A lone arginine stands out on this face of the target, an Lrp/AsnC family transcriptional regulator from Alphaproteobacteria. It projects from a helix beside a strand that begins with serines and threonines and runs on into leucines. All structures and binding effects described here were computed, and none was measured in a laboratory.

Target sequence: MDNLDRKLLSALRHNARAALSDLAQELGVTRATVRNRIDRLEQAGEILGYSVVMKGDTATEPVRGLMMIGIEGRGTERIMRQLKGLNTVRSVYSTNGRWDVIAEIGTDSLEAFDEALTQIRRFDGVSTSETSLLLSAKK

Starting nanobody: QVQLQESGGGLVQPGGSLRLSCAASGSISSSNLVGWYRQAPGKQREPVAISSSGGGTAYAEPVKGRFTISRDNAQNKVYLQMNSLKPEDTAVYYCWLDGYGGGPDSWGQGTQVTVSS

The two are predicted to dock like this:
């Protein structure tokens, strides 16, 4: 991936619906070059796809938190699978050091958030946890 | 385990204000969620407000804009400022501290708040 590819990807992240002519002008290349680069990036798996962000997507998780989880024994992979199965868990990471797993939780209400924490703490092997609420996102 | 004692409840008219206070017998600093729950007669206990050590807060929808949770880690106290009180806010209010390391939560004995005309 060269500098032109990186600039093209950055432009598409900002506006995936940008016209080829606008991208070509911005990048200083022909429309054909832009098209060919996009096709190559898609075929190589550097672009996996495109999505639509709808009005409701940002309003559906008013309560968000980061849960750090300590696991006793050998259950880390199993607990990560259990976490990924919860619709309230946005992301799951393994880590080293004091904590074994970090989960990002998002819910529509405080009640749902409380239920999610309780459910996760009951997973077999979860020995310790610490949760921080995420502050309002910056624009 | 940390012992919790609530104060500041009482009888108040609709539209009035109360400030609940919760004194903890031990440290509430840095690693725990703290909060307030309430239980109205014949209903399940429900969360009202939660504060994290990093300064984040979350509120139940019926109380947003009217209630404010705060904490004083140096004095080991948690507060709930309740403004524009309504009859449906009538409940026993419990102070709550999330158990460290997955242990049991700590609960106060509760303080009655009655909002009546």
């Amino acid at each position: 991936m060269d500098n032109l590819d990186r600039k093209l990807l950055s432009a598409l992240r900002h506006n995936a619906r940008a016209a080829l002519s606008d991208l070509a002008q911005e990048l200083g290349v022909t429309r054909a070059t832009v098209r060919n680069r996009i096709d190559r990036l898609e075929q190589a798996g550097e672009i996996l796809g495109y999505s639509v962000v709808m009005k409701g997507d940002t309003a559906t998780e008013p309560v968000r938190g980061l849960m750090m989880i300590g696991i006793e024994g050998r259950g880390t992979e199993r607990i990560m699978r259990q976490l990924k199965g919860l619709n309230t868990v946005r992301s799951v990471y393994s880590t080293n050091g004091r904590w074994d797993v970090i989960a990002e939780i998002g819910t529509d209400s405080l009640e749902a958030f409380d239920e999610a924490l309780t459910q996760i703490r009951r997973f077999d092997g979860v020995s310790t946890s610490e949760t921080s609420l995420l502050l309002s996102a910056k624009k | 385990q940390v012992q919790l004692q609530e104060s500041g409840g009482g009888l108040v008219q609709p539209g009035g204000s109360l400030r609940l206070s919760c004194a903890a017998s031990g440290s509430i600093s840095s690693s725990n969620l703290v909060g307030w729950y309430r239980q109205a007669p014949g209903k399940q206990r429900e969360p009202v407000a939660i504060s994290s050590s990093g300064g984040g807060t979350a509120y139940a929808e019926p109380v947003k804009g009217r209630f404010t949770i705060s904490r004083d880690n140096a004095q080991n106290k948690v507060y709930l400022q309740m403004n524009s009180l309504k009859p449906e806010d009538t409940a026993v209010y419990y102070c709550w501290l999330d158990g460290y390391g997955g242990g049991p939560d700590s609960w106060g004995q509760g303080t009655q708040v009655t909002v009546s005309s």

In the starting model, the nanobody's framework lay against the helix: Y37 hydrogen-bonded to target D114, P47 rested on target L110 and E111, and E46 sat near the like charge of E111. CDR1 and CDR2 reached the strand, while in CDR3, D98 formed a salt bridge with that arginine, R121, and Y100 hydrogen-bonded to target R98. Each candidate made swaps in the reference, meaning the best nanobody so far.

## Candidate 1: S30D, S52Q, G102E

These swaps spanned all three loops. S30 had no stable partner, S52 lay against target L133, and G102 grazed target S127 and T128. Predicted binding was weaker, and the start remained the reference. The candidate could not be placed reliably, so no contacts explained the loss.

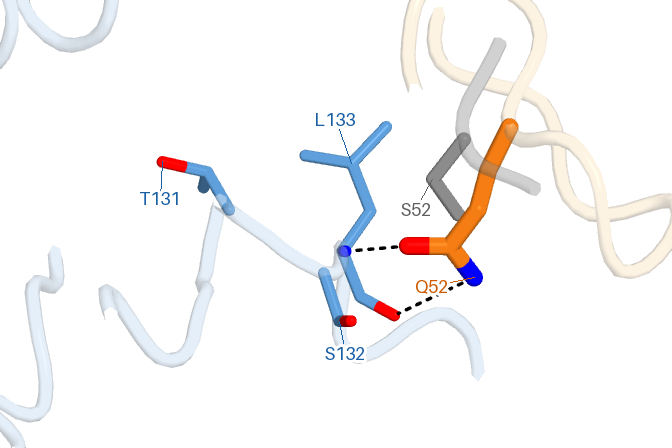
S52Q beside target T131, S132 and L133, with the old side chain gray, the new one orange and the target's residues blue. The close-ups each come from a single predicted structure, whose polar contacts are dashed; the text goes by what most predictions agree on, which may be fewer bonds.

## Candidate 2: L33R, G101L

In CDR1, L33 rested on target T131, and in CDR3, G101 brushed target S127 and T128. The pair was expected to hurt and was dropped. No dependable pose emerged. A long, charged arginine may have been a poor substitute for leucine's nonpolar contact, though the lost glycine could also have mattered.

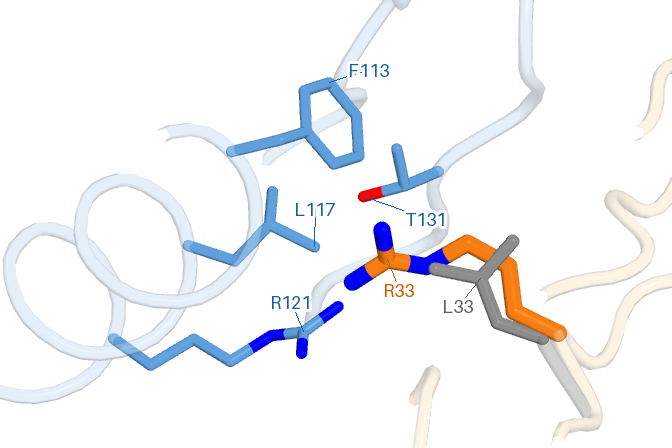
L33R, overlaid on the reference pose, near target F113, L117, R121 and T131.

## Candidate 3: L33Y, S52Y, G102S

Tyrosines replaced the residues touching target T131 and L133, and serine replaced a glycine near target S127 and T128. This candidate was predicted to bind worse and was set aside. Its placement was uncertain, but two added rings might have crowded the strand.

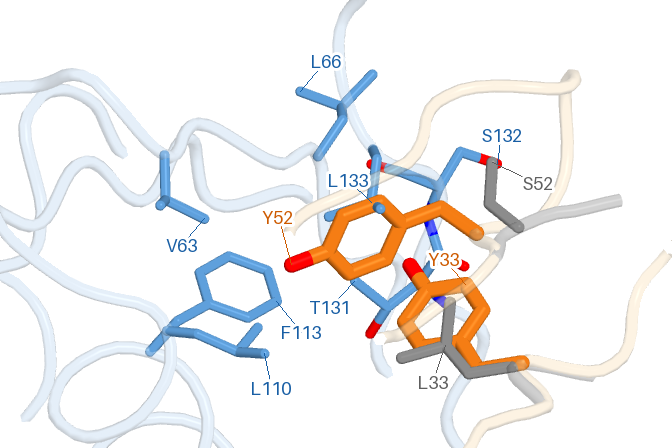
L33Y and S52Y, overlaid on the reference pose, with target L110, F113, T131 and L133.

## Candidate 4: S52M, Y59M

Two methionines entered CDR2, where S52 met target L133 and Y59 just reached target L110. The result was a poorer predicted binder with no settled pose, so the reference stood. Offering greasy side chains to nearby leucines was apparently not enough.

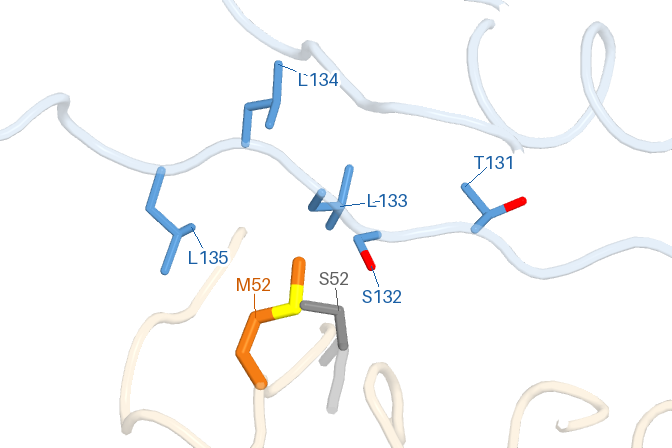
S52M alongside target residues T131 through L135.

## Candidate 5: S53M, D105Q

Neither S53 in CDR2 nor D105 in CDR3 had a persistent contact with the target. Predicted binding was stronger, and this candidate became the reference.

Q105 now lay against target R121, while M53 still had no stable partner. Elsewhere, binder I50 gained contacts with target F113 and L133, and the backbone of binder G101 hydrogen-bonded to target R98. Glutamine's extra length probably helped it reach the arginine, although the two swaps were not tested separately.

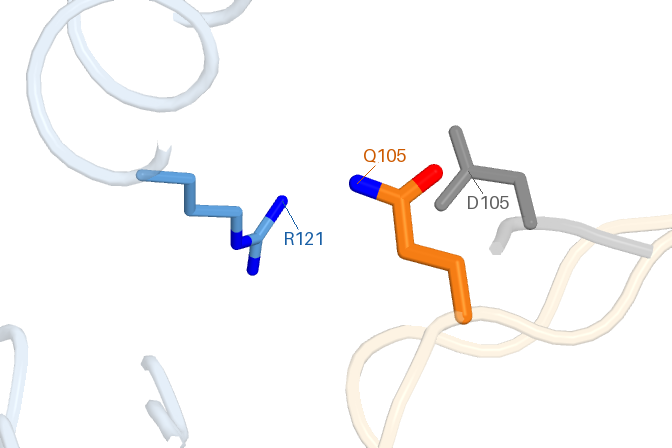
D105Q next to target R121.

## Candidate 6: L33F, T57Y, Y59F

All three replacements were aromatic. L33 by now touched target T131, S132 and L133, while T57 and Y59 skimmed target L133 and L110, respectively. The swaps were predicted to weaken binding greatly and were discarded. Without a trustworthy pose, crowding of the strand by F33 was only one possible cause.

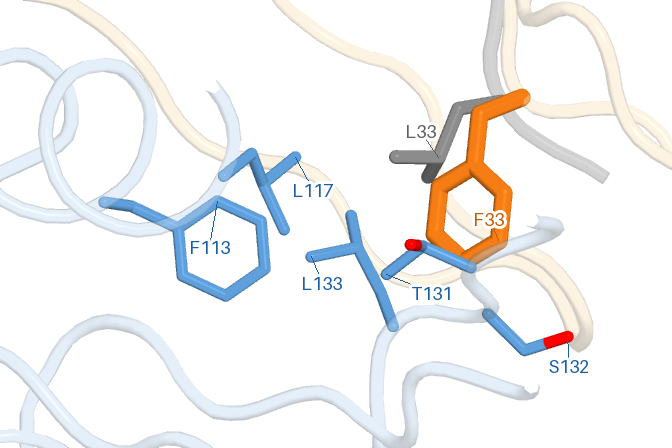
L33F, superimposed on the reference pose, among target F113, L117, T131 and L133.

## Candidate 7: G103S, Q105D

G103, in marginal contact with target S129, became serine, and Q105, lying on target R121, reverted to aspartate. The candidate was predicted to bind worse, so G103 and Q105 stayed.

D105 only grazed R121, and S103 found no lasting partner. Binder Y100 gained a contact with target E130, but binder G101 lost its hydrogen bond to target R98. This suggested that reach mattered more than opposite charge at position 105, though G103S may have shared the blame.

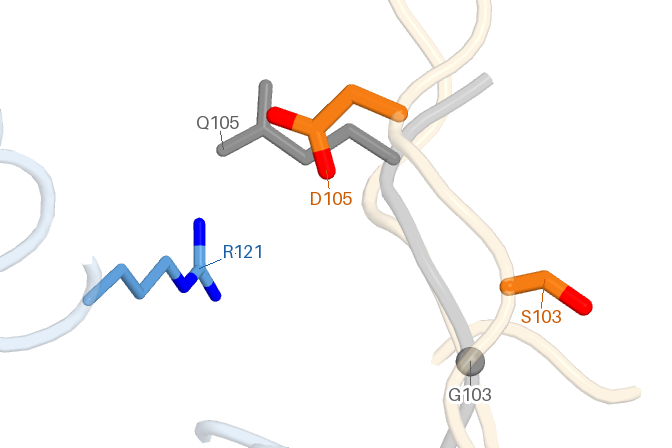
Q105D and G103S with target R121.

## Candidate 8: A58D, Y59S

In CDR2, A58 sat against target V63, and Y59 lightly touched target L110. Predicted binding was much weaker, and neither swap was kept. No reliable pose was found. A carboxylate pressed against valine would lose water without gaining a partner, and removing the tyrosine ring may also have unsettled the loop.

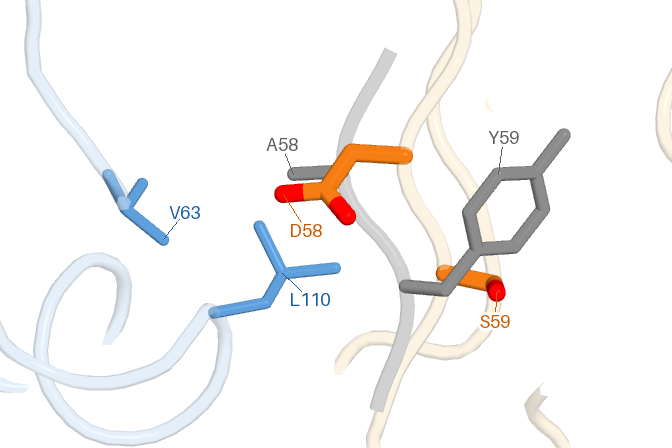
A58D and Y59S near target V63 and L110.

## Candidate 9: G56Y, D98E, P104L

G56 in CDR2 scarcely reached target L133 and L135. In CDR3, D98 held the salt bridge to target R121, and P104 had no regular contact. Together the swaps were predicted to strengthen binding, and all were carried forward.

Y56 covered both leucines. E98 kept the salt bridge and stretched along target S129, E130 and T131, hydrogen-bonding to S129 and T131, including the latter's backbone. L104 settled against target R121, S127 and T128. Binder S52 also picked up target S132, while binder G101 lost its bond to target R98. Each new side chain seemed to fill a gap, so none could take sole credit.

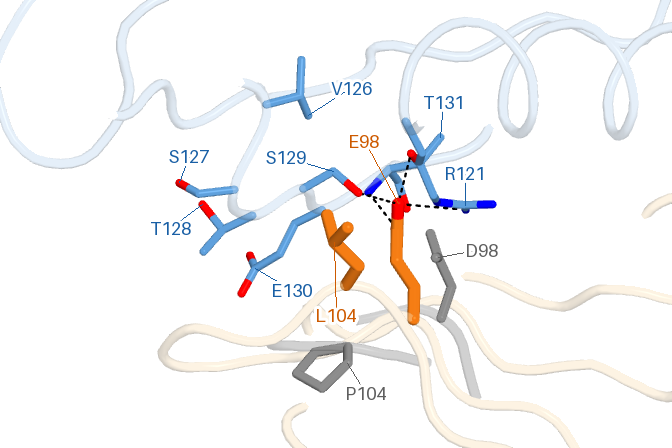
D98E and P104L with target R121 and the stretch from V126 to T131.

## Candidate 10: L33F, Y59N, L104F

Phenylalanine replaced both L33, on target T131, and L104, on target R121, S127 and T128. Y59, at the edge of target L110, became asparagine. This was a far poorer predicted binder and went no further. Its pose was unresolved, but rigid rings may not have fitted where the leucines did.

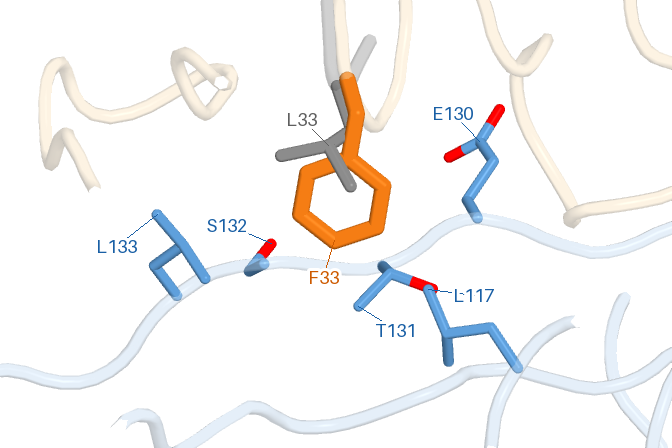
L33F, placed on the reference pose, with target L117 and E130 through L133.

## Candidate 11: S31L, L104I

S31 in CDR1 hydrogen-bonded to target E130, and L104 lay between target R121 and the strand. The swaps were expected to hurt badly, leaving the reference unchanged. There was no convincing pose to inspect. Leucine lacks serine's hydroxyl, and isoleucine branches closer to the backbone than leucine, so either a lost bond or an altered shape could have been responsible.

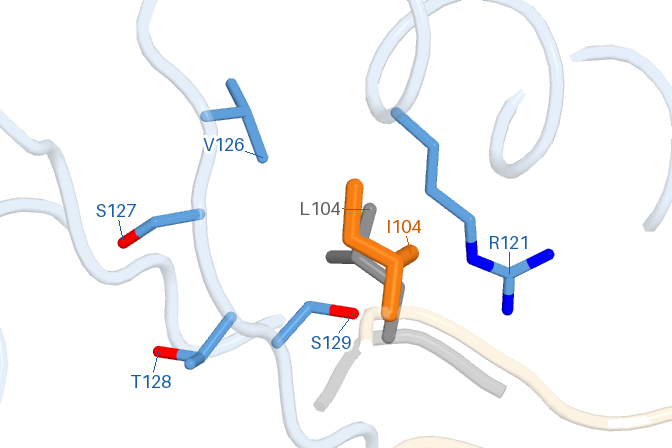
L104I beside target R121 and V126 through S129.

## Candidate 12: W96Y, E98S

W96 made only glancing contact with target R121, whereas E98 paired with that arginine and hydrogen-bonded to target S129 and T131. The candidate was predicted to bind far worse and was rejected. Although it could not be positioned with confidence, serine was probably too short to reproduce the glutamate's network.

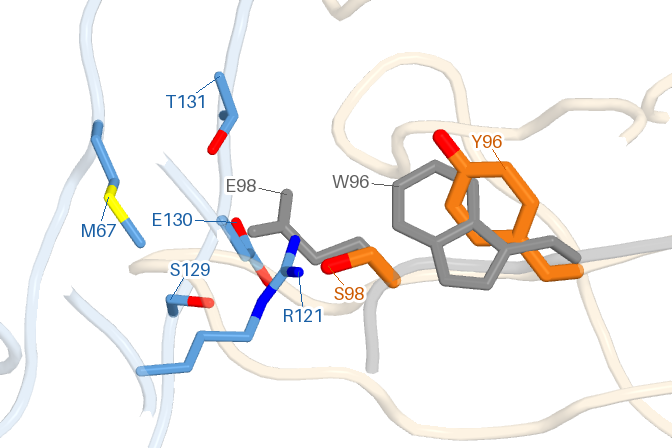
E98S and W96Y, overlaid on the reference pose, with target M67, R121, S129 and T131.

## Candidate 13: L33I, Y56W, L104F

Three contact residues changed shape: L33 on target T131, Y56 on target L133 and L135, and L104 on target R121, S127 and T128. Predicted binding was far weaker, and the reference held. No clear pose resulted, but the loss hinted that hydrophobic character alone was insufficient at one or more of these positions.

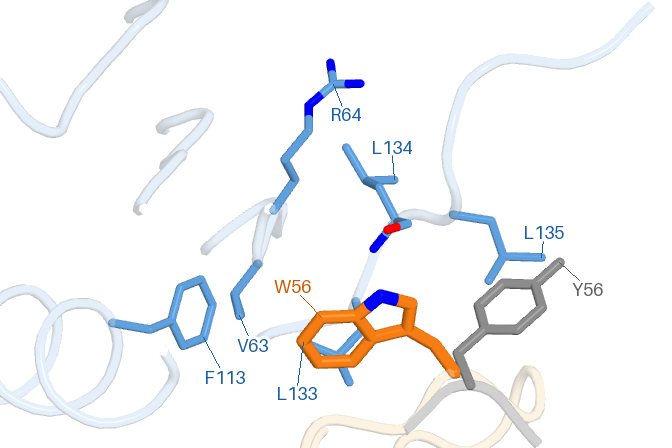
Y56W, superimposed on the reference pose, near target V63, R64, L133 and L135.

## Candidate 14: N32G, S52D

N32 in CDR1 brushed target E130. S52 lay against target S132 and L133 and hydrogen-bonded to the L133 backbone. This pair was expected to help, and it became the new reference.

D52 kept the serine's contacts, and G32 grazed target E130 and T131. Binder S31 lost its hydrogen bond to E130, and binder E98 lost its salt bridge to target R121, so the contacts did not explain the gain. Perhaps aspartate accepted the backbone hydrogen bond better, or glycine let CDR1 relax.

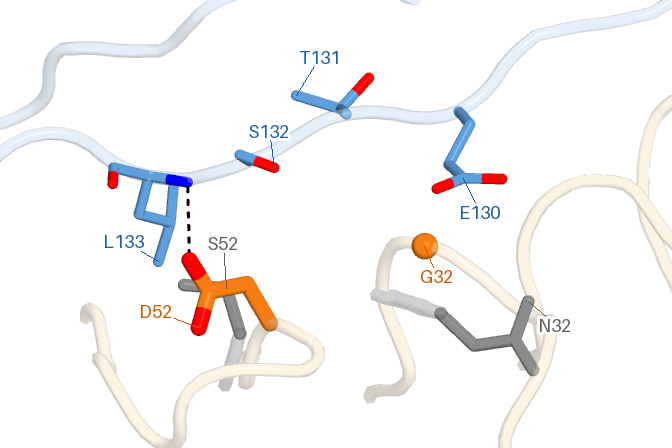
S52D and N32G along target E130, T131, S132 and L133.

## Candidate 15: L33I, A58W

L33 now contacted target T131 and L133, and A58 still met target V63. The swaps were predicted to weaken binding sharply and were not retained. The pose was uncertain. Tryptophan may have overfilled a space suited to a methyl group, although L33I had also appeared in an earlier large loss.

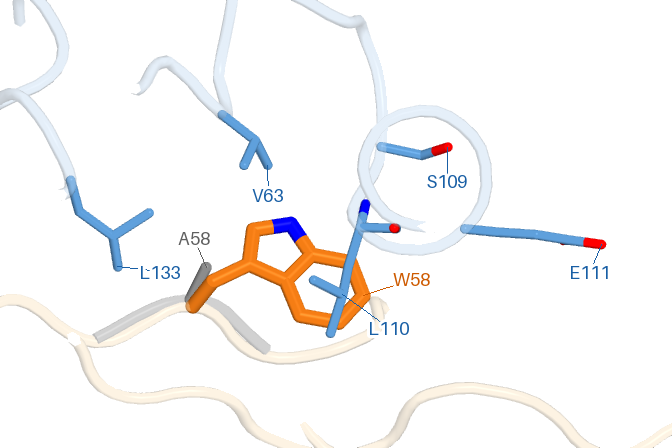
A58W, placed on the reference pose, among target V63, L110, E111 and L133.

## Candidate 16: L33I, E98D

Isoleucine again replaced L33 on target T131 and L133, while E98, which ran along target S129 to T131, was shortened by one carbon. The candidate was a much poorer predicted binder, and the reference stayed.

I33 touched the same residues as leucine had. D98 regained the salt bridge to target R121 and still bonded to T131, but lost the S129 hydrogen bond and the close fit along the strand. Binder D52 and L104 also lost contact with target S132 and V126, respectively. Engaging the strand thus seemed more valuable than the salt bridge, though isoleucine may have contributed to the loss.

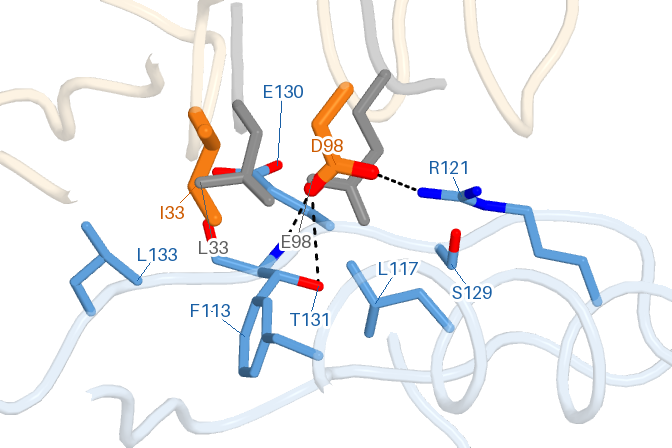
E98D and L33I with target R121, S129, E130, T131 and L133.

## Candidate 17: T57I, G99R, L104V

T57 and G99 lay at the fringes of target L133 and S129, respectively, while L104 nestled against target R121, V126, S127 and T128. Predicted binding was much weaker, and the swaps were dropped. No firm pose emerged. Valine may have fallen short of the leucine's contacts, or the new arginine may have been repelled by R121.

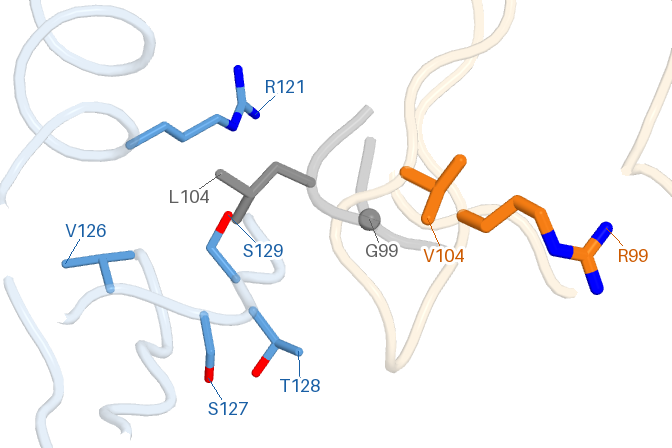
L104V and G99R near target R121 and V126 through S129.

## The final design

Candidate 14 was the best overall, carrying N32G, S52D, S53M, G56Y, D98E, P104L and D105Q. It was predicted to bind far better than the start, with a confidently modelled interface.

Final nanobody: QVQLQESGGGLVQPGGSLRLSCAASGSISSSGLVGWYRQAPGKQREPVAISDMGGYTAYAEPVKGRFTISRDNAQNKVYLQMNSLKPEDTAVYYCWLEGYGGGLQSWGQGTQVTVSS

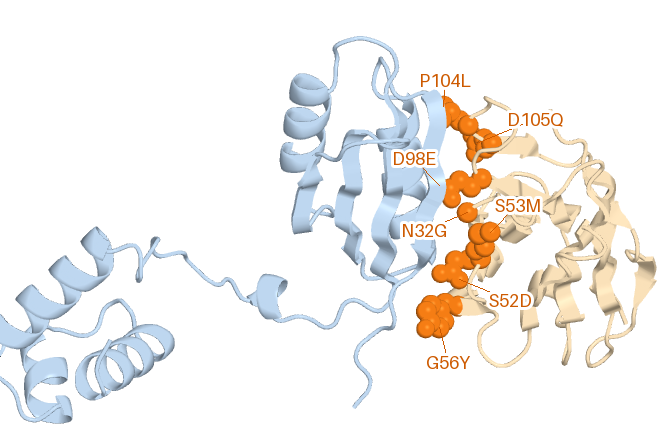
The final complex, with the target pale blue, the binder pale orange and side chains that differ from the start as orange spheres.

The predictions favored a binder that followed the target's strand while holding its helix. Along the strand, they favored a glutamate at binder position 98, long enough to hydrogen-bond to target S129 and T131, and a short acceptor at 52 for the target L133 backbone. Binder L33, I50 and Y56 supplied nonpolar cover around L133, and the small A58 met target V63. On the helix, binder Y37 bonded to target D114, and binder P47 and I50 covered target L110, though these three were never varied. Target R121 ended up with leucine packing from position 104 and a glutamine hydrogen bond from 105, without a salt bridge.

The predictions disfavored candidates that replaced L33 or L104, even with close relatives, shortened E98, put long or bulky residues at 52, added charge or bulk at 58, or replaced Y59. Because every candidate combined swaps, these preferences remained inferences, best supported where a pattern recurred.